# Nanobody replacements against alkylmercury lyase

The target is alkylmercury lyase from Actinomycetes.

Target sequence: MEIELAVVPDCPNAEAARQVLRQALAEIELDGAALVTRVVSSEAEAREIGFVGSPSIRFNGQDPFVEPGQQVGLSCRMYRTPAGLRGVPGVQAVRQALLDALTAESP

Starting nanobody, numbered sequentially rather than by an antibody scheme: QVQLVESGGGLVQAGGSLRLSCAASRSVLSLYLIGWYRQAPGKQRELVADITRGGNTFYADSVKGRFTIARDNAKNTAYLQMNSLKPEDTAVYYCNAINLSRPGGNLWGQGTQVTVSS

Predicted structure:
């Protein structure tokens, strides 16, 4: 499992997003997962990887929070959370996306 | 191996209450993130509520204020108290326990049917 935090240079939400990722990993006892940060600094790179704004969280190269109609670009991104619109996704949402990527559902 | 067994499902009138239980076969439930999921016919399984090892809870918007998740580590059991039930709560409810630092650390029960009549 590759876990990537993609951000624009000097993203004000980068550390908050990193903390959400680390908390989600800790809640499922997934210690030692590789977490890398990628700085996306050009529109060409954004198009290449499908980057729809900063910060983006990617599992095995895929962003689980992309919604239909979102545009590739270097803009700031907003997430719907139980507490309203925020610059980072909620911890539970990240945890669920991790579980969906890592585990098969039963039955 | 740890097994999860759900109980407490059944038929209830709209506005009524049920309490679901999830008992683990070994005294290790305190090591797990516990979740309740539900799946109605023809629909995807959805998270209803979960509770971390530290006791922090989450509820889906559709059940917030009506359902309460709890854990009793001394009894090795987790609960879902369901109040003010609606016909749209009708589903099979599954208990899930997660600890990915352990082999086979994603455990599911077999489910218990909840049916809410109008």
């Amino acid at each position: 499992m590759e876990i990537e935090l993609a951000v624009v240079p000097d993203c004000p939400n980068a550390e908050a997003a990193r903390q959400v990722l680390r908390q989600a990993l800790a809640e499922i006892e997934l210690d030692g997962a590789a977490l890398v940060t990628r700085v996306v600094s050009s529109e060409a790179e954004a198009r290449e990887i499908g980057f729809v704004g900063s910060p983006s969280i990617r599992f095995n190269g895929q962003d689980p929070f992309v919604e239909p109609g979102q545009q590739v670009g270097l803009s700031c991104r907003m997430y719907r959370t139980p507490a309203g619109l925020r610059g980072v996704p909620g911890v539970q949402a990240v945890r669920q996306a991790l579980l969906d990527a890592l585990t098969a559902e039963s039955p | 191996q740890v097994q999860l067994v759900e109980s407490g499902g059944g038929l209830v009138q709209a506005g009524g209450s049920l309490r679901l239980s999830c008992a683990a076969s070994r005294s290790v439930l305190s090591l797990y993130l516990i979740g309740w999921y539900r799946q109605a016919p023809g629909k995807q399984r959805e998270l209803v509520a979960d509770i971390t090892r530290g006791g922090n809870t989450f509820y889906a918007d559709s059940v917030k204020g009506r359902f309460t998740i709890a854990r009793d580590n001394a009894k090795n059991t987790a609960y879902l108290q369901m109040n003010s039930l609606k016909p749209e709560d009708t589903a099979v409810y599954y208990c899930n326990a997660i600890n990915l630092s352990r082999p086979g650390g994603n455990l599911w029960g077999q489910g218990t049917q909840v049916t809410v009549s109008s």

All structures and outcomes here are computed predictions, and none has been checked by experiment.

## I98P and L100F

Both replacements fall in the binder's CDR3. I98 rests against target I28 and L99, while L100 contacts target I28 and L30 and shares a backbone hydrogen bond with I28.

The variant is predicted to weaken binding, so the starting design remains the parent sequence. No reliable bound arrangement emerges. Proline may distort the loop, or phenylalanine may fit poorly.

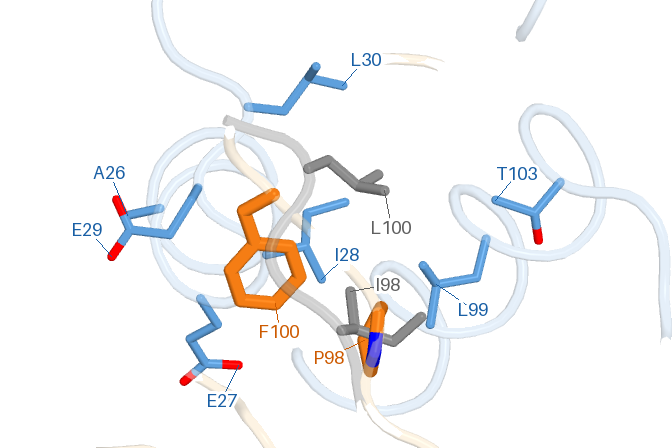
I98P and L100F overlaid on the parent pose near target I28, L30 and L99, with old side chains gray, new ones orange and target residues blue. Only one of the repeated predictions is pictured each time, with dashes for its possible hydrogen bonds; some don't hold up in repeat predictions, and the text doesn't count them.

## T52V and N106V

Binder T52, in CDR2, grazes target E27 and R95. N106, in CDR3, just reaches target T103.

Together these replacements are predicted to strengthen binding, and both enter the parent sequence. V52 sits against target I28 and E29, while V106 brushes target L102. Binder R53 gains a hydrogen bond to the E29 backbone, and binder I98 now meets L102. Better nonpolar packing is a plausible cause, though neither valine can be credited alone.

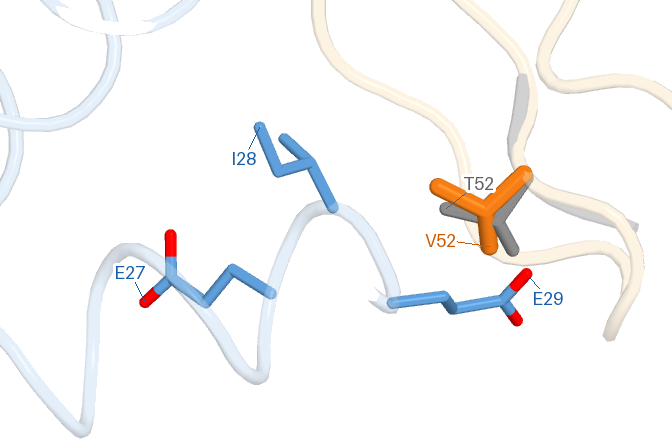
T52V near target E27, I28 and E29, with the old binder overlaid on the new pose.

## D50S, I98D and L100I

In CDR2, binder D50 forms a salt bridge with target R95. Binder I98 and L100 both contact target L102, and L100 also meets target L30.

Binding is predicted to weaken greatly, and the parent sequence stays. The binder cannot be placed with confidence. Removing a salt bridge while putting a charge beside a leucine is probably costly.

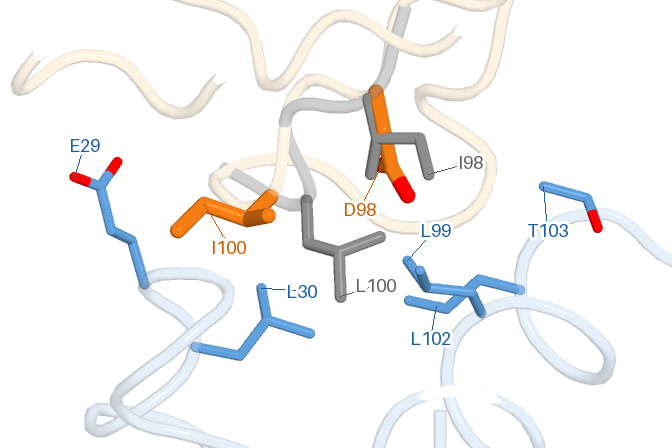
I98D and L100I overlaid on the parent pose near target L30, L99 and L102.

## V52F, F58Q and V106M

Binder V52 lies against target I28 and E29, F58 in CDR2 against target Q92 and R95, and V106 lightly against target L102.

This combination is predicted to weaken binding sharply and is dropped. Its contacts are uncertain. A ring at position 52 may crowd the target, but the other replacements could also contribute.

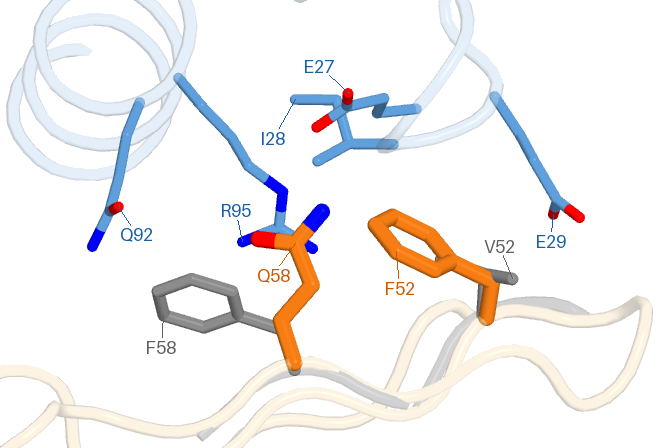
V52F and F58Q overlaid on the parent pose near target I28, E29, Q92 and R95.

## G54N and N96D

The backbone of binder G54, in CDR2, hydrogen-bonds to target E29. Binder N96, in CDR3, has marginal contact with target T103.

The prediction is for much weaker binding, so neither replacement is kept. There is no dependable complex to inspect, and the modest earlier contacts do not explain so large an effect.

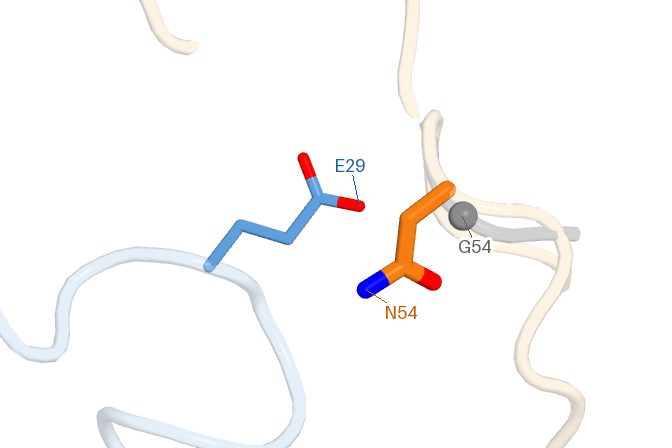
G54N beside target E29.

## L33I, D50N and G54K

Binder L33, in CDR1, skims target I28 and L99. D50 pairs with target R95, and the G54 backbone bonds to target E29.

Predicted binding is about unchanged, and the parent sequence is retained. I33 lightly touches target I28 and E29, and K54 keeps the backbone bond. N50 loses the salt bridge and only grazes target I28 and L99. Binder F58 gains contact with target E27, while I98 loses its packing against target L102. The salt bridge appears dispensable here, although gains may be masking losses.

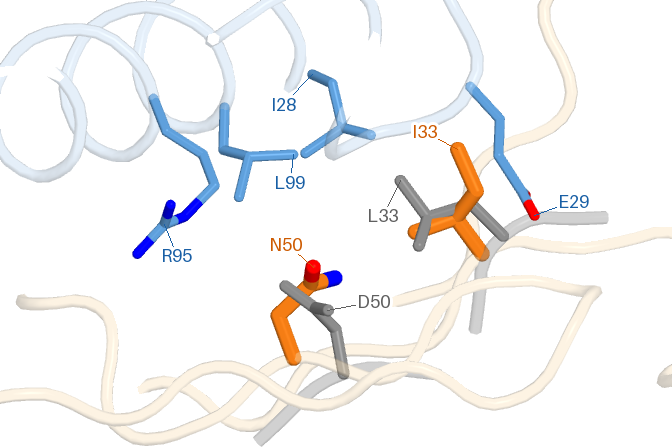
L33I and D50N near target I28, E29, R95 and L99.

## D50G and R53P

Binder D50 makes the salt bridge to target R95. R53, also in CDR2, holds target E29 through packing, hydrogen bonds and another salt bridge.

The pair is predicted to weaken binding severely and is discarded. No trustworthy pose results. Both charge pairs become impossible, and glycine and proline may also reshape CDR2.

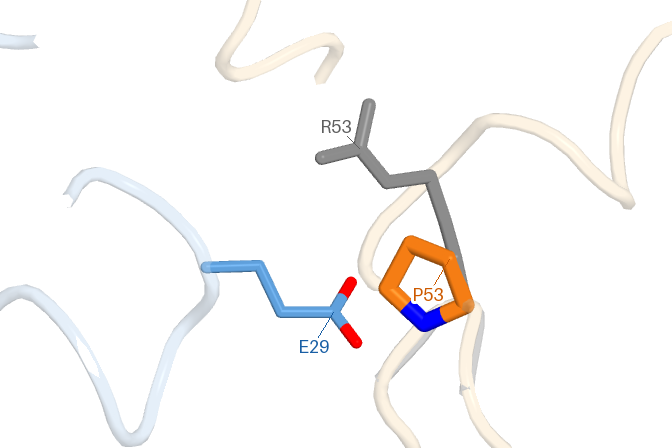
R53P overlaid on the parent pose beside target E29.

## L33W and F58I

Binder L33 makes faint contact with target I28 and L99, while F58 leans on target Q92 and R95.

Much weaker binding is predicted, leaving the parent sequence as it is. The binder's placement is unresolved. Tryptophan may be too large for position 33, though its effect cannot be separated from that of F58I.

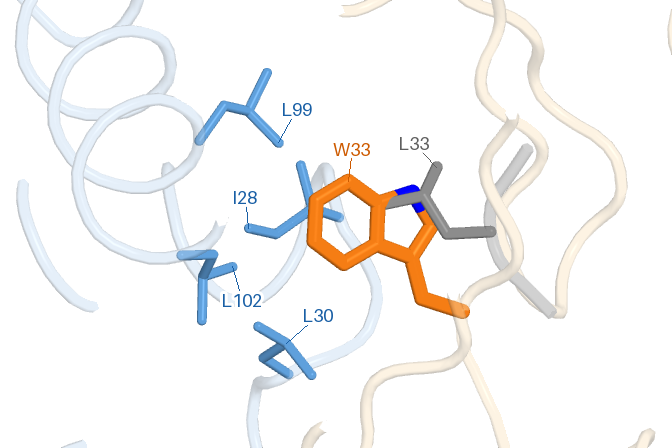
L33W among target I28, L30, L99 and L102.

## R53I and G54F

Both binder residues hydrogen-bond to target E29 through their backbones, and R53 adds side-chain contacts that include its salt bridge.

The variant is predicted to leave binding much the same and is not carried forward. I53 and F54 keep the backbone bonds, F54 lies against E29, and binder L33 settles against target I28. The added packing may compensate for the lost arginine contacts.

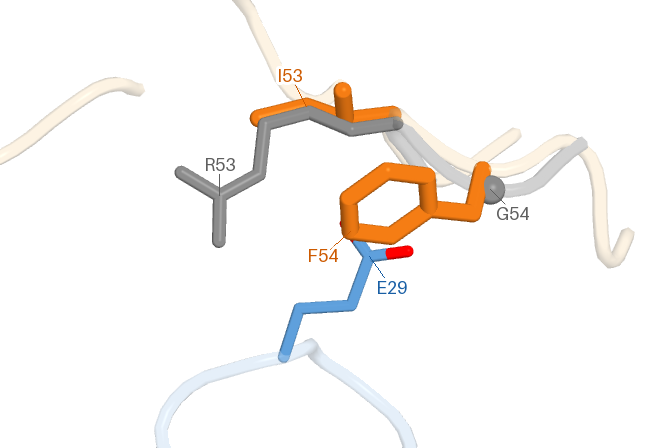
R53I and G54F beside target E29.

## V52F, R53K and L100W

Binder V52 contacts target I28 and E29, R53 pairs with E29, and L100 nestles against target L30 and L102.

These replacements are predicted to weaken binding greatly, and none is kept. No clear binding mode appears. Lysine preserves the positive charge, so crowding by the two aromatic side chains seems the likelier cause.

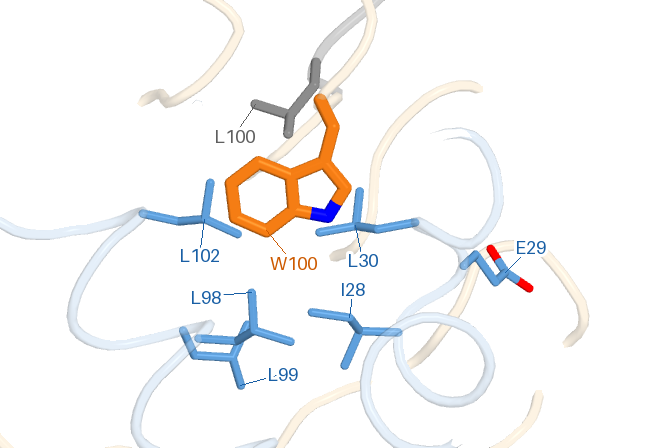
L100W overlaid on the parent pose near target I28, L30, L99 and L102.

## D50W and F58N

Both binder positions face target R95. D50 forms the salt bridge, and F58 rests against that arginine and target Q92.

Binding is predicted to strengthen, and this variant becomes the parent sequence. W50 spreads across target I28, R95 and L99, while N58 only brushes R95. Binder R53 loses its packing and salt bridge with target E29. The broad tryptophan surface may outweigh the lost charge pairs, but F58N could contribute too.

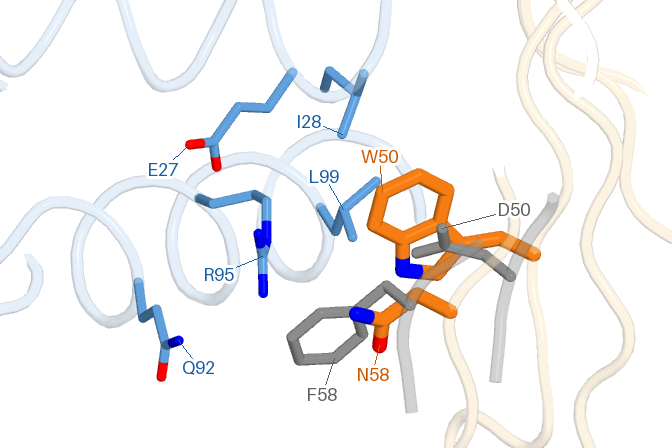
D50W and F58N near target I28, Q92, R95 and L99.

## N58F and L100F

Binder N58 has slight contact with target R95, and L100 fits against target L30, A33 and L102.

The variant is predicted to weaken binding markedly and is set aside. Its contacts cannot be assigned reliably. Earlier parent sequences accommodate F58, which points toward the ring at position 100, although F58 might also conflict with binder W50.

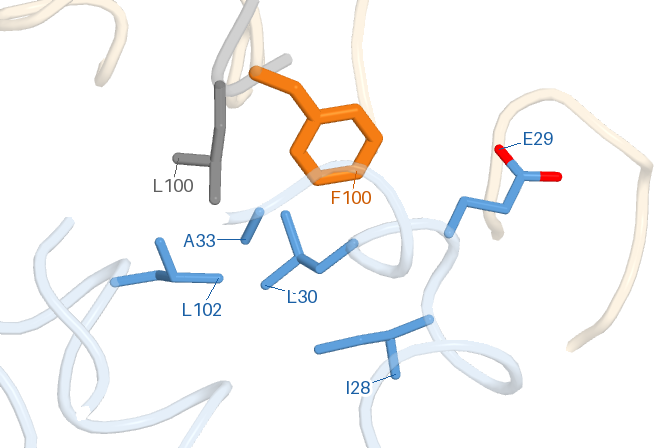
L100F near target L30, A33 and L102.

## W50Y, R53Y and L100D

Binder W50 covers target I28, R95 and L99, R53 grazes target E29, and L100 contacts target L30, A33 and L102.

A large weakening of binding is predicted, so the parent sequence stands. The modelled complex is too uncertain to interpret. Aspartate among nonpolar target side chains is a likely liability, and the tyrosines' share is unknown.

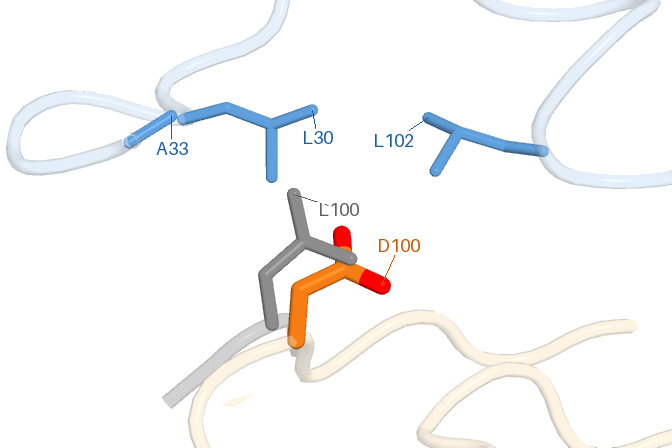
L100D overlaid on the parent pose near target L30, A33 and L102.

## L33F, W50D and V52T

Binder L33, W50 and V52 all touch target I28. W50 also reaches target R95 and L99, and V52 meets target E29. Positions 50 and 52 return to their starting residues.

This set is predicted to strengthen binding and is adopted as the parent sequence. F33 contacts I28 and E29, D50 restores the R95 salt bridge, and T52 lies against E29. Binder R53 regains its packing and salt bridge with E29, and N58 closes against R95. Binder Y37 loses its packing with target T103, and G54 its bond to E29. Phenylalanine may supply nonpolar contact while leaving room for both charge pairs, though no variant isolates it.

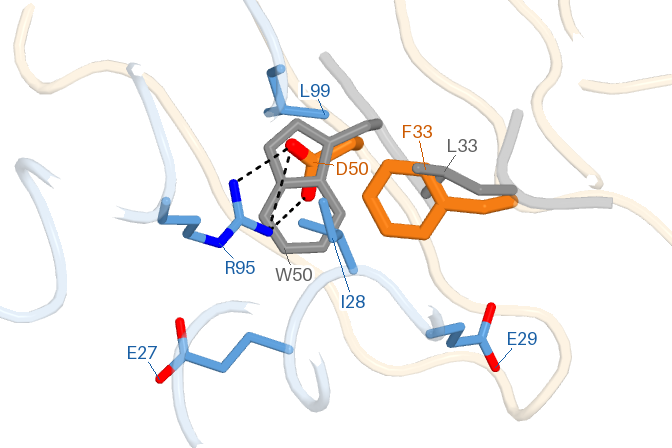
L33F and W50D near target I28, E29, R95 and L99.

## T52V and L100V

Binder T52 rests on target E29, and L100 spans target L30 and L102.

The two valines are predicted to weaken binding greatly and are not kept. V52 still meets E29, but V100 retains only L30. Binder F33 shifts from E29 to target L99, and G54 regains its backbone bond to E29. Since earlier parent sequences tolerate V52, the shorter side chain at 100 is the likelier cause, though V52 may behave differently alongside F33.

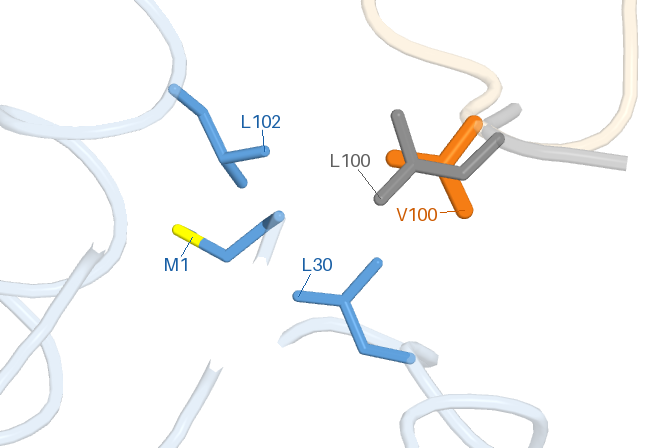
L100V near target M1, L30 and L102.

## T52E and V106Y

Binder T52 contacts target E29, while V106 just reaches target L102.

Predicted binding weakens steeply, and the parent sequence is unchanged. No convincing pose is found. Glutamate may be repelled by E29, and tyrosine may be too bulky near L102.

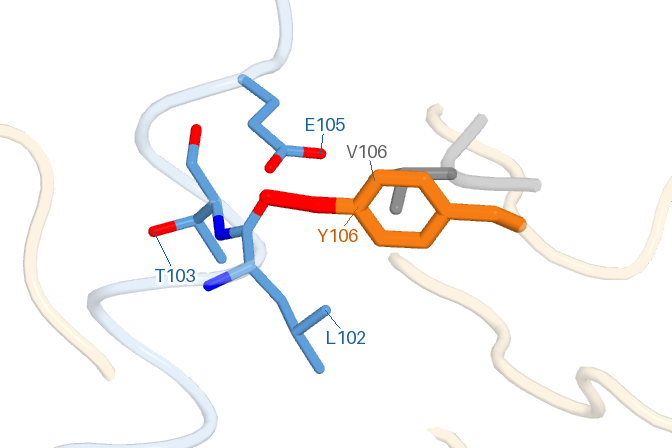
V106Y near target L102, T103 and E105.

## T52V, L100V and G105D

Binder T52 touches target E29, and L100 touches target L30 and L102. G105, in CDR3, has no consistent target contact.

This variant is predicted to weaken binding greatly and is dropped. V52 keeps its E29 contact, V100 merely skims L30, and D105 finds no lasting partner. Binder F33 again trades E29 for target L99, and G54 bonds to E29, while framework R45 loses its hydrogen bond to target T103. The aspartate does not rescue the valine pair, and reduced packing at position 100 remains a plausible cause.

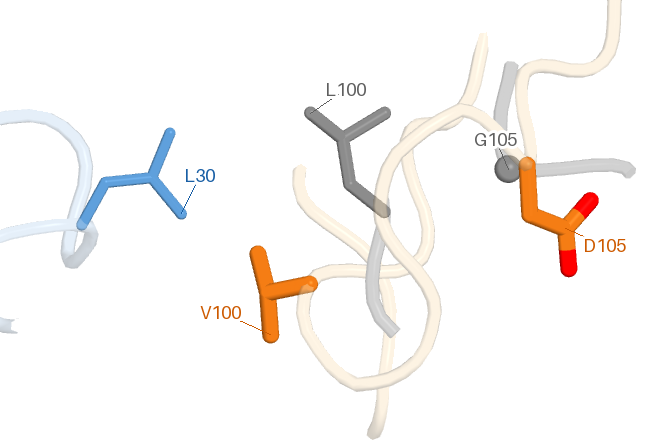
L100V and G105D with target L30, with the old binder overlaid on the new pose.

## L33F, F58N and N106V: the final design

The best design overall comes from the L33F, W50D and V52T variant: QVQLVESGGGLVQAGGSLRLSCAASRSVLSLYFIGWYRQAPGKQRELVADITRGGNTNYADSVKGRFTIARDNAKNTAYLQMNSLKPEDTAVYYCNAINLSRPGGVLWGQGTQVTVSS

It differs from the start by L33F, F58N and N106V and is predicted to bind much more strongly, with moderate confidence in the modelled interface.

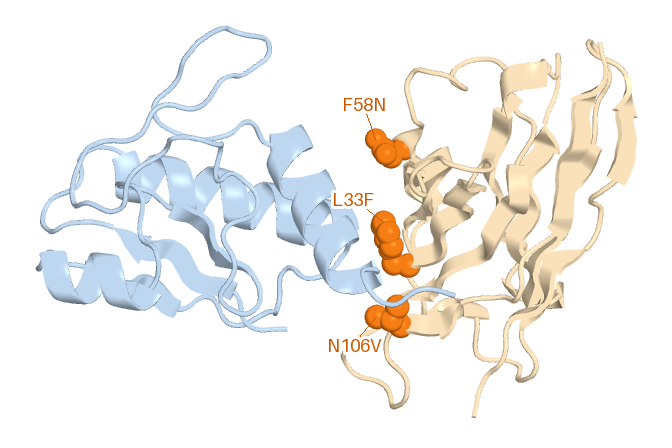
The final complex, with the target pale blue, the binder pale orange and side chains that differ from the start as orange spheres.

The predictions favor a binder that combines fitted nonpolar contacts with charge pairing. In CDR3, I98 and L100 cover target L102, and L100 also reaches target L30. Leucine looks best at 100, since every variant that replaces it fares worse, although always alongside other replacements. F33 suits target I28 and E29, and the favored design has a compact T52 against E29, N58 against target R95, and valine at 106.

Binder D50 and R53 complement target R95 and E29, but either salt bridge appears expendable when other contacts compensate. The framework, left unvaried, holds the target's C-terminal end: R45 bonds to the T103 backbone, Y94 contacts P107, and W108 meets T103, E105 and P107.

With the caution that replacements are only tested in groups, the predictions argue against proline at binder positions 53 and 98, acidic residues at 52, 98 and 100, aromatic rings at 52 and 100, tryptophan at 33, and a shortened side chain at 100.